Side-chain edits in a nanobody directed against a sigma-70 region 4 domain

The surface covered by the starting binder was largely helical. It ran from the target's N-terminal helix across a neighbouring stretch of mixed hydrophobic and polar residues to an adjoining loop. The target was the RNA polymerase sigma factor 70 region 4 type 2 domain-containing protein of Planctomycetes bacterium RBG_19FT_COMBO_48_8, possibly represented here by a single domain, and the binder was a 125-residue nanobody. All structures and outcomes below were predicted by computation, not measured.

Target sequence: MVEEISQRINNAMAHLPYEQQEVVIMHLQGELKFKEIAKAQGVSVGTVQSRYLYGLRKLRSLLNGEMEK

Starting nanobody: QVQLVESGGGLVQTGGSLRLSCAASGRTFIILATGWFRQAPGKEREFVSSILKYGGGAFYANSVKGRFTISRDNAKNTVYLQMNSLKAEDTAVYYCAALGFNLEPGMVRLFTYYWGQGTQVTVSS

This is the structural model for those sequences.
């Protein structure tokens, strides 16, 4: 059960573009600021913010669905 | 409760290699990613690398790209950090860290962070 839920969430993460996966993990786990990530990705801070928002929204939607079960 | 146990640290000369291991145990949570931070004396802890539990996504701080490789063996619940071309600047205590969440009723926060106790890496010239 825990492994099944983990696989579903990780599969959803894996379907995000790599750059979105990177922003979510670097900011949430890595504690990097958006400007540091923007420098690493070669894009604007606004682009990083958008990548984070979309990726995080997907992750939270899945987490909320699993918690309701 | 999750326990993260690091191993593989030690003393190595500049240009050398080390492989760190982080074994995870415990059962009441979901891990999204496991990775490594490091802290040198007098400095803030900094992100080194992280890998998703599934899907193969691996992420690196710019200072280690091309020199460090993170990998995982899910059958052993273990994450590895292969550190090549080591420099004096890599000297630090390396901490294994996991990002996850707890499904227990009454959880206020969805994301939960777990930390190991650290393993020393010393790079001498």
């Amino acid at each position: 059960m825990v492994e099944e839920i983990s696989q579903r969430i990780n599969n959803a993460m894996a379907h995000l573009p790599y750059e979105q996966q990177e922003v979510v993990i670097m900011h949430l786990q890595g504690e990097l600021k958006f400007k540091e990530i923007a420098k690493a990705q070669g894009v604007s801070v606004g682009t990083v913010q958008s990548r984070y928002l979309y990726g995080l929204r997907k992750l939270r939607s899945l987490l909320n669905g699993e918690m309701e079960k | 409760q999750v326990q993260l146990v690091e191993s593989g640290g030690g003393l190595v000369q500049t240009g050398g290699s080390l492989r760190l291991s982080c074994a995870a145990s415990g059962r009441t949570f979901i891990i999204l990613a496991t990775g490594w931070f490091r802290q040198a004396p007098g400095k803030e802890r900094e992100f080194v690398s992280s890998i998703l539990k599934y899907g193969g996504g691996a992420f690196y701080a710019n200072s280690v790209k091309g020199r460090f490789t993170i990998s995982r063996d899910n059958a052993k619940n273990t994450v590895y950090l292969q550190m090549n071309s080591l420099k004096a600047e890599d000297t630090a205590v390396y901490y294994c860290a996991a990002l996850g969440f707890n499904l227990e009723p009454g959880m206020v926060r969805l994301f939960t962070y777990y930390w190991g106790q650290g393993t020393q890496v010393t790079v001498s010239s």

Residues are numbered sequentially along each chain, not by an antibody scheme. Edits always refer to the binder. A script chose them and applied them to the running best, initially the starting design.

Trial 1. A33T/K53L altered A33 in CDR1, which grazed target I25 and Q29, and K53 in CDR2, which made a backbone hydrogen bond to target N10. The pair was predicted to be strongly destabilizing for binding. No reliable pose emerged. Branched threonine may have crowded position 33, but the two effects could not be separated.

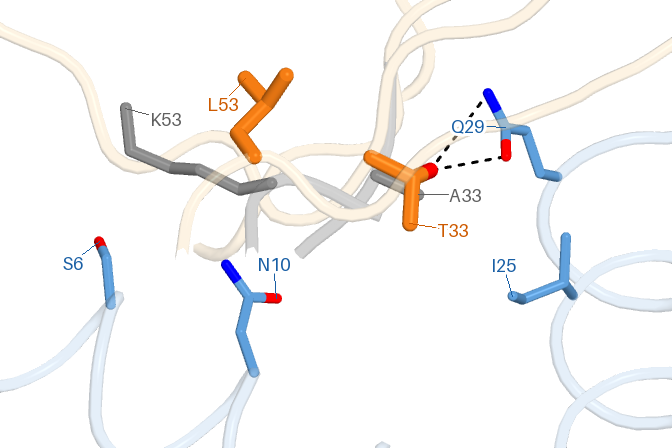
A33T/K53L beside target S6, N10, I25 and Q29, with old side chains gray, new ones orange and target residues blue. Dashes in these pictures mark polar contacts in a single prediction; the text follows the consensus of the predictions, so the two can differ.

Trial 2. A33S/F101A/T112Y revisited A33 and changed two CDR3 residues: F101, which lay against target L63, and T112, which had no lasting contact. Predicted recognition of the target was poorer than in the running best. S33 gained a hydrogen bond to target Q29, but neither A101 nor Y112 engaged the target, and binder L32 left target I25. The lost hydrophobic packing may have outweighed the new bond.

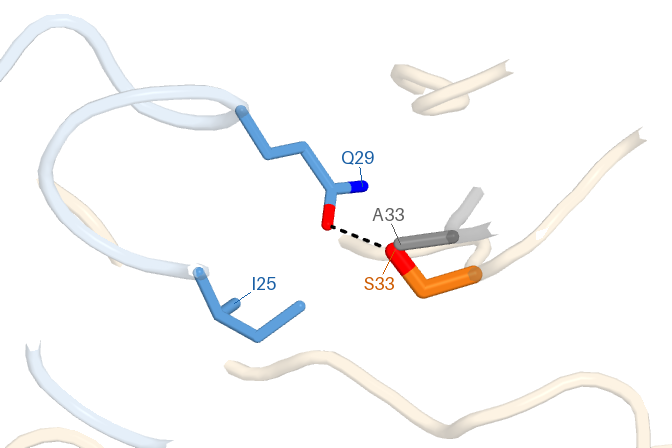
A33S with target I25 and Q29.

Trial 3. G55L/F101L/Y113F replaced G55 in CDR2, which brushed target A14, along with F101 and CDR3 residue Y113, which rested on target L28 and hydrogen-bonded to its backbone. The variant was predicted to bind far more loosely and could not be placed with confidence. Phenylalanine lacks the hydroxyl for that bond, which offered one possible explanation.

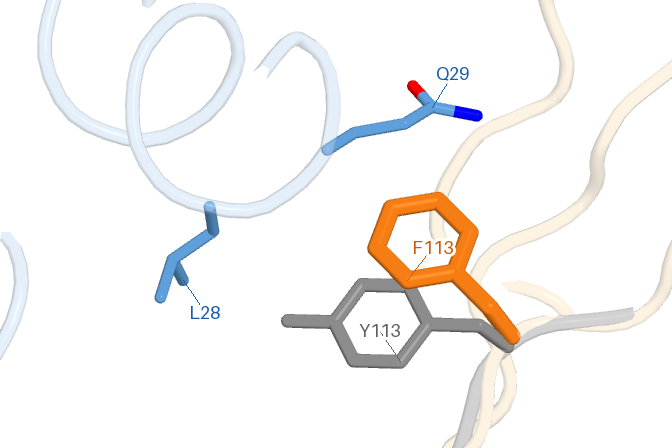
Y113F overlaid on the earlier design's pose, with target L28 and Q29.

Trial 4. L52R/F59Q/Y113F combined the same tyrosine edit with two in CDR2, where L52 contacted target M13 and I25, and F59 covered target Y18, Q21, E22 and I25. Predicted affinity weakened sharply, and the pose was again uncertain. Placing charged and polar groups against a largely hydrophobic patch was plausibly costly.

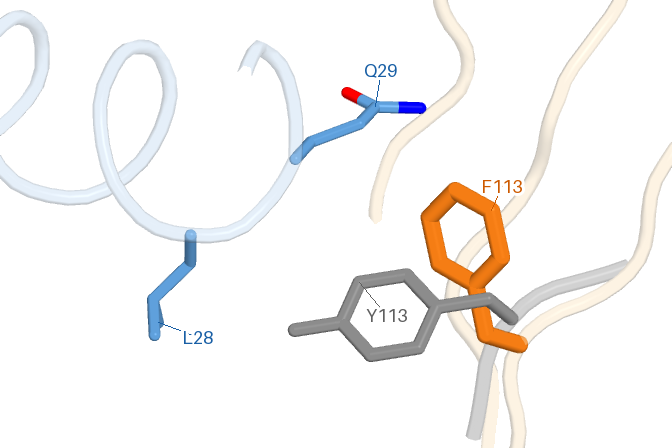
Y113F near target L28 and Q29, with the variant superimposed on the earlier pose.

Trial 5. I30S/V108I shortened I30 in CDR1, which packed against target I5, S6 and I9, and enlarged V108 in CDR3, which had no persistent contact. The pair was computed to be affinity-enhancing and became the running best. S30 only skimmed target S6, and I108 made no stable contact. However, binder F29 now reached target V2, F101 reached target S6, and L52 reached target Q21, although several contacts, including the K53 bond, disappeared. A smaller residue at 30 may have let the loops settle differently on the N-terminal helix.

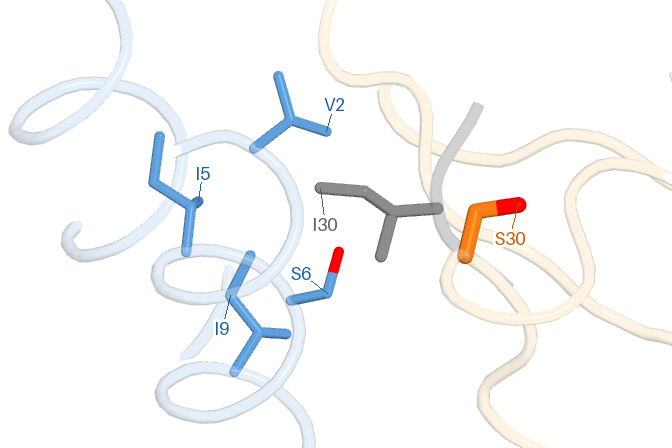
I30S against target V2, I5, S6 and I9.

Trial 6. A33L/F111L enlarged A33, beside target I25 and Q29, and replaced CDR3 residue F111, which sat on target L28 and L56. The predicted effect on binding was heavily destabilizing, with no dependable pose. As with threonine, crowding at position 33 was a possible cause, though no edit there was tested alone.

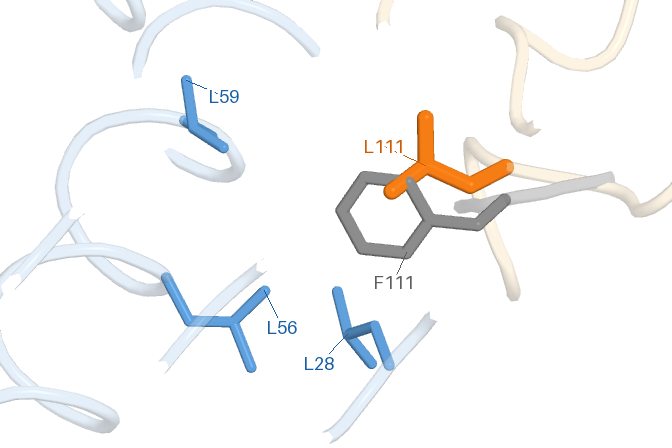
F111L laid onto the earlier design's pose, with target L28, L56 and L59.

Trial 7. L32T/L52F/Y54N changed L32, lightly touching target I9 and N10; L52, against target M13, Q21 and I25; and CDR2 residue Y54, against target N10. Modelled recognition was much poorer than in the running best. Without a trustworthy pose, a poor fit of the rigid ring at 52 remained only a conjecture.

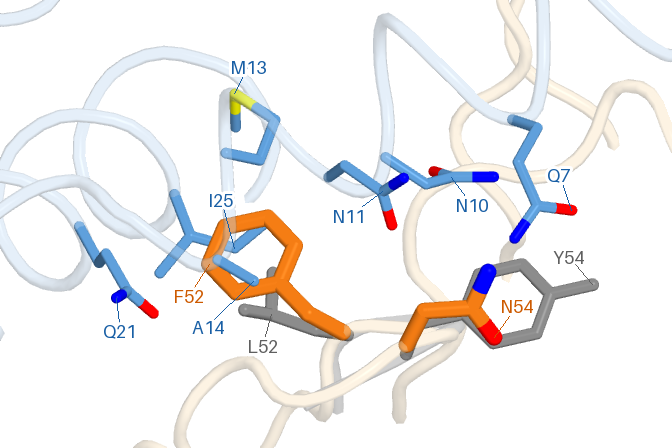
L52F/Y54N near target N10, M13, Q21 and I25.

Trial 8. F29V/L52S reduced both F29, the CDR1 contact with target V2, and L52 on the target M13 patch. Much looser binding was predicted, and no pose was convincing. Serine would supply little of leucine's nonpolar surface, suggesting that shrinking this position was no remedy either.

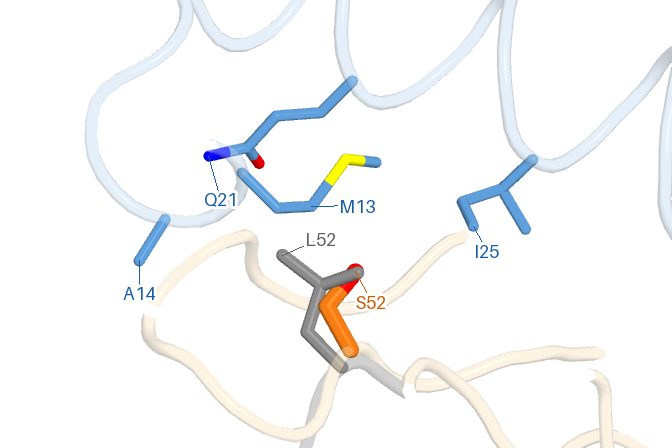
L52S superimposed on the earlier pose, with target M13, A14, Q21 and I25.

Trial 9. S30G/Y54H altered S30, at the edge of target S6, and Y54, on target N10. Predicted affinity stayed about the same, and the running best was retained. G30 and H54 kept those contacts, while binder L32 gained target N10 and L99 lost target L28. Histidine's flat ring could apparently stand in for tyrosine, and the serine side chain seemed dispensable.

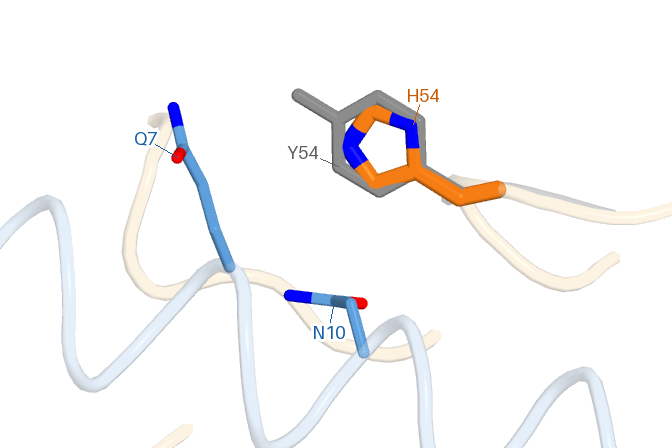
Y54H with target Q7 and N10.

Trial 10. F29N/A58F/L103W replaced F29 and CDR3 residue L103, both on target V2, and CDR2 residue A58, whose backbone hydrogen-bonded to target Y18. The set was computed to be strongly affinity-reducing. In a shifted pose, N29 touched target V2 and E3 and made a backbone hydrogen bond to S6, while W103 met target I5 and M67. F58 lost the bond to Y18. Binder L32 gained contacts along the N-terminal helix, but F47 left target G30 and L32. The two bulky additions may have been hard to accommodate.

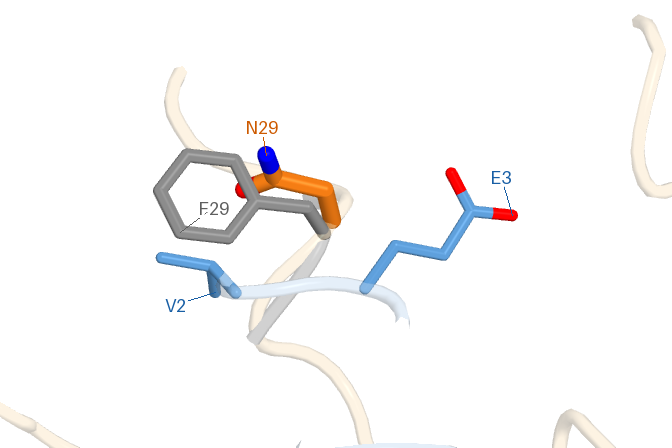
F29N near target V2 and E3, with the old binder laid onto the new pose.

Trial 11. F29Y/L52R added a hydroxyl to the ring on target V2 and replaced the leucine on target M13, Q21 and I25. The prediction was a large destabilization of binding, without a credible pose. Arginine beside methionine and isoleucine was again the likelier liability, since burying its charge would be expensive.

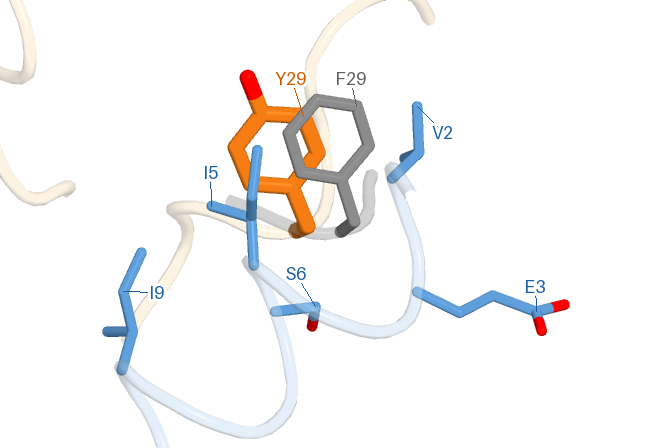
F29Y beside target V2, E3, I5, S6 and I9.

Trial 12. F29S/F111T/Y113S removed three aromatic rings: F29 from target V2, F111 from target L28 and L56, and Y113 from target L28, to whose backbone it also hydrogen-bonded. Predicted recognition improved, and this variant became the running best. The pose shifted. S29 kept target V2 and added a backbone hydrogen bond to S6, T111 grazed target E68, and S113 met target Q29 and hydrogen-bonded to E31. Binder L32 settled on target S6 and I9, with a backbone bond to N10. Smaller side chains may have permitted a better overall seating, but similar CDR1 contacts had appeared in trial 10, so those alone did not explain the gain.

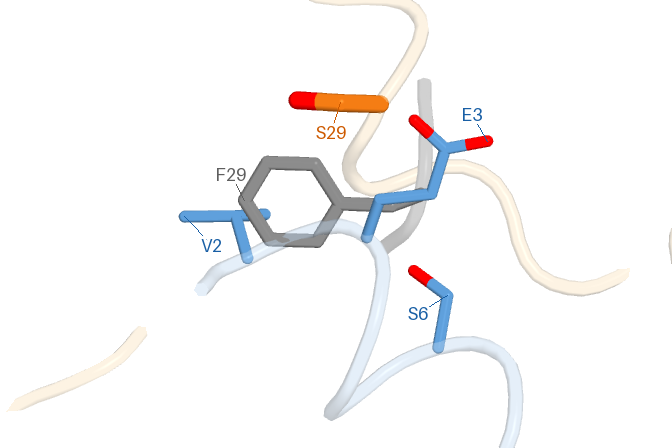
F29S with target V2, E3 and S6.

Trial 13. S29R/I31L/G35A changed three CDR1 residues: S29, on target V2 and bonded to S6; I31, just touching target S6; and G35, just touching target Q29. The variant was expected to bind far more loosely. R29 merely skimmed the target's N-terminus and lost the S6 bond. L31 gained a backbone bond to S6 and A35 packed against Q29, but binder L99 and S113 lost packing on target L28 and Q29, respectively. A long arginine or the added methyl at 35 may have disturbed the fit.

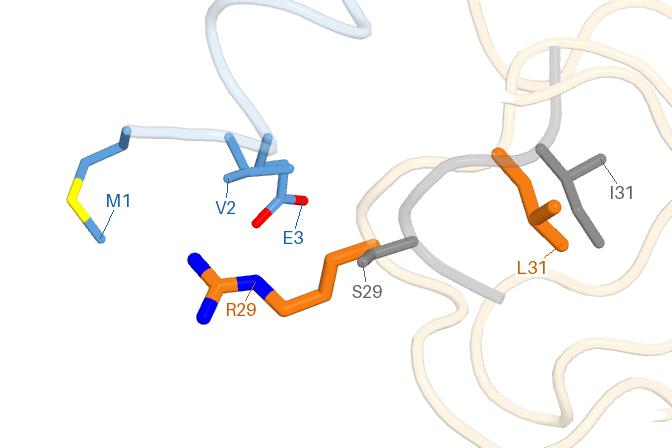
S29R/I31L near target M1, V2 and E3.

Trial 14. L32Y/A97G replaced L32, on target S6 and I9 with a backbone bond to N10, and CDR3 residue A97, whose backbone bonded to target Q29. Computed affinity fell steeply. Both bonds survived, but Y32 kept its packing only on I9, and binder I108 and M107 lost theirs on target I9 and E68. The larger ring may have displaced CDR3, or glycine may have loosened its base.

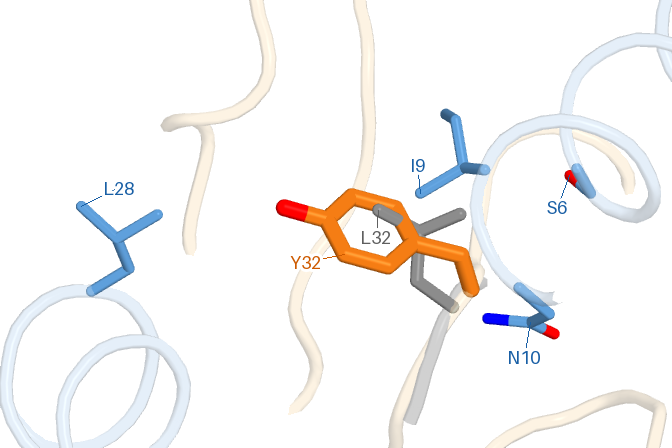
L32Y with target S6, I9, N10 and L28.

Trial 15. L32H/F59Q altered the same leucine and F59, which still covered target Y18, Q21, E22 and I25. The pair was predicted to be affinity-reducing. H32 kept target I9 and the N10 bond but lost S6, and binder I108 again left I9. Q59 hydrogen-bonded to the backbone of target Y18 but no longer reached I25. Both sites seemed to prefer nonpolar packing.

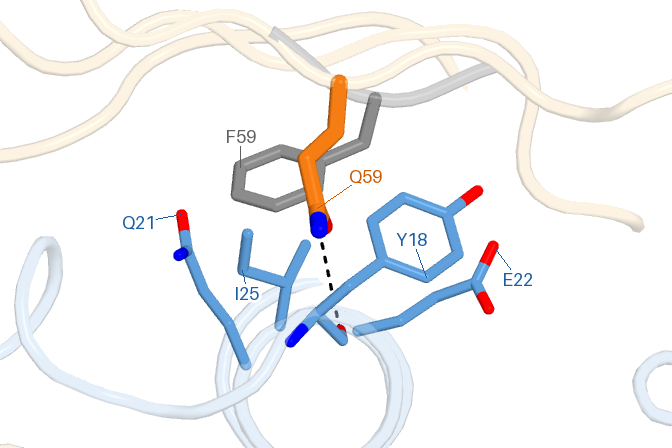
F59Q against target Y18, Q21, E22 and I25.

Trial 16. F59L/I108K/L110F changed F59 and two CDR3 residues: I108, on target I9 and E66 and paired backbone to backbone with E66 and E68, and L110, on target L28 and M67. The predicted effect on binding was roughly neutral, so the edits were not kept. L59 preserved the phenylalanine's contacts, suggesting that aromaticity was unnecessary. K108 disengaged and F110 moved to target L63. New contacts from binder L52 to target N10 and A14, and from S113 to the target L28 backbone, may have compensated.

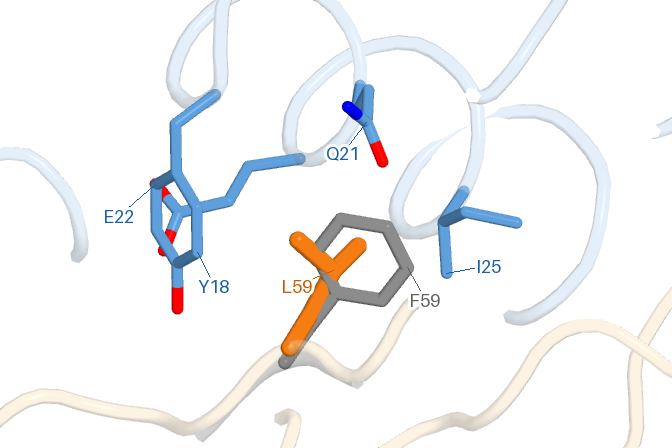
F59L against target Y18, Q21, E22 and I25.

Trial 17. L52Y/L99I/F101R replaced L52, on target M13; CDR3 residue L99, on target L28 and Q29; and F101, now spread over target V2, I5, S6 and I9. Predicted recognition was far poorer than in the running best, and no pose could be trusted. Arginine seemed ill suited to this mostly nonpolar helix face, although the edit at 52 could equally have been responsible.

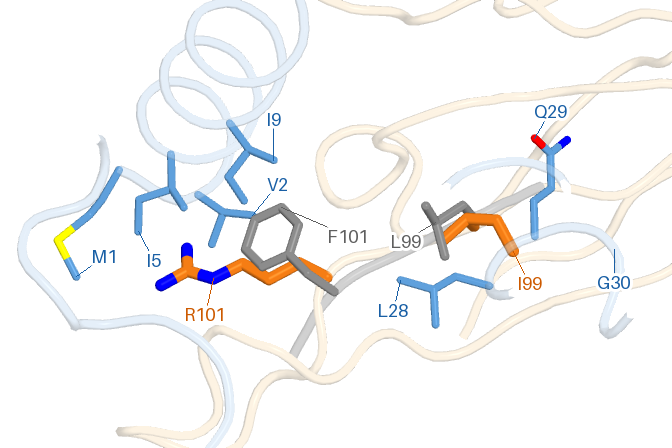
F101R/L99I overlaid on the earlier pose, with target V2, I5, I9, L28 and Q29.

Trial 18. G55V/G56R/A58T added bulk to CDR2, where neither glycine had a lasting contact and A58 brushed target Y18. The variant was predicted to bind more tightly and became the running best. V55 packed against target N10 and N11, R56 made no stable contact, and T58 still only brushed Y18. Binder S29 gained packing on target E3, while Y54 lost a hydrogen bond to it. Valine's added coverage was the most visible explanation, though it was not isolated, and leucine there had accompanied a large loss in trial 3.

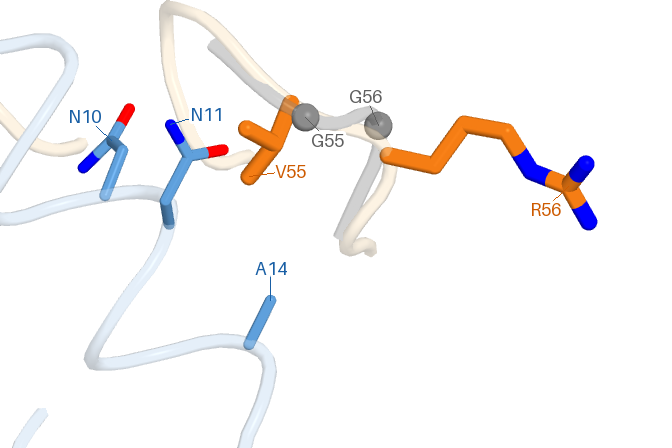
G55V/G56R near target N10, N11 and A14.

Trial 19. I31Y/T34E/G106A changed three peripheral residues: I31 and T34 in CDR1, which grazed target S6 and Q29, respectively, and G106 in CDR3, which grazed target E66. Predicted affinity weakened. The new residues remained just as marginal, and binder R109 lost its packing on target E68. The contacts otherwise explained little.

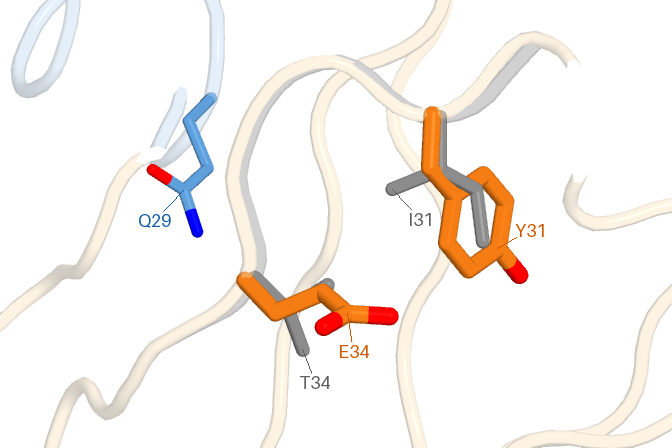
I31Y/T34E with target Q29.

The best design overall was that of trial 18, carrying F29S/I30S/G55V/G56R/A58T/V108I/F111T/Y113S. It was predicted to bind far better than the starting nanobody, with a confidently modelled interface.

Final nanobody: QVQLVESGGGLVQTGGSLRLSCAASGRTSSILATGWFRQAPGKEREFVSSILKYVRGTFYANSVKGRFTISRDNAKNTVYLQMNSLKAEDTAVYYCAALGFNLEPGMIRLTTSYWGQGTQVTVSS

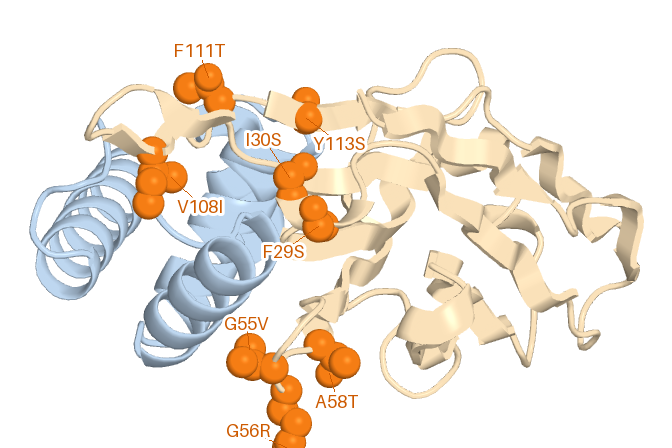
The final complex, with the target pale blue, the binder pale orange and side chains that differ from the start shown as orange spheres.

Taken together, the predictions favored hydrophobic cover of the target's N-terminal helix, around I5 and I9, by binder L32, F101, L103, I108 and L110. They favored small residues at binder positions 29 and 30, a flat ring at 54 and valine at 55, with backbone hydrogen bonds to target S6 and N10. Target M13 was best served by leucine at 52, and the target Y18 to I25 patch by phenylalanine or leucine at 59. Target Q29 was held by hydrogen bonds from binder S50 and the A97 backbone, with F37 and L99 packed alongside. Small hydroxyl-bearing residues suited binder positions 111 and 113, the latter bonding to target E31. The target's acidic tail paired with the binder I108 backbone and formed a salt bridge from E68 to R109, although losing the I108 contacts was tolerated once.

The predictions disfavored variants that replaced binder L52, enlarged A33, put a ring at 32 or glutamine at 59, removed the hydroxyl at 113, or placed arginine at 29 or 101. Because every trial combined edits, these preferences remain inferences about individual positions.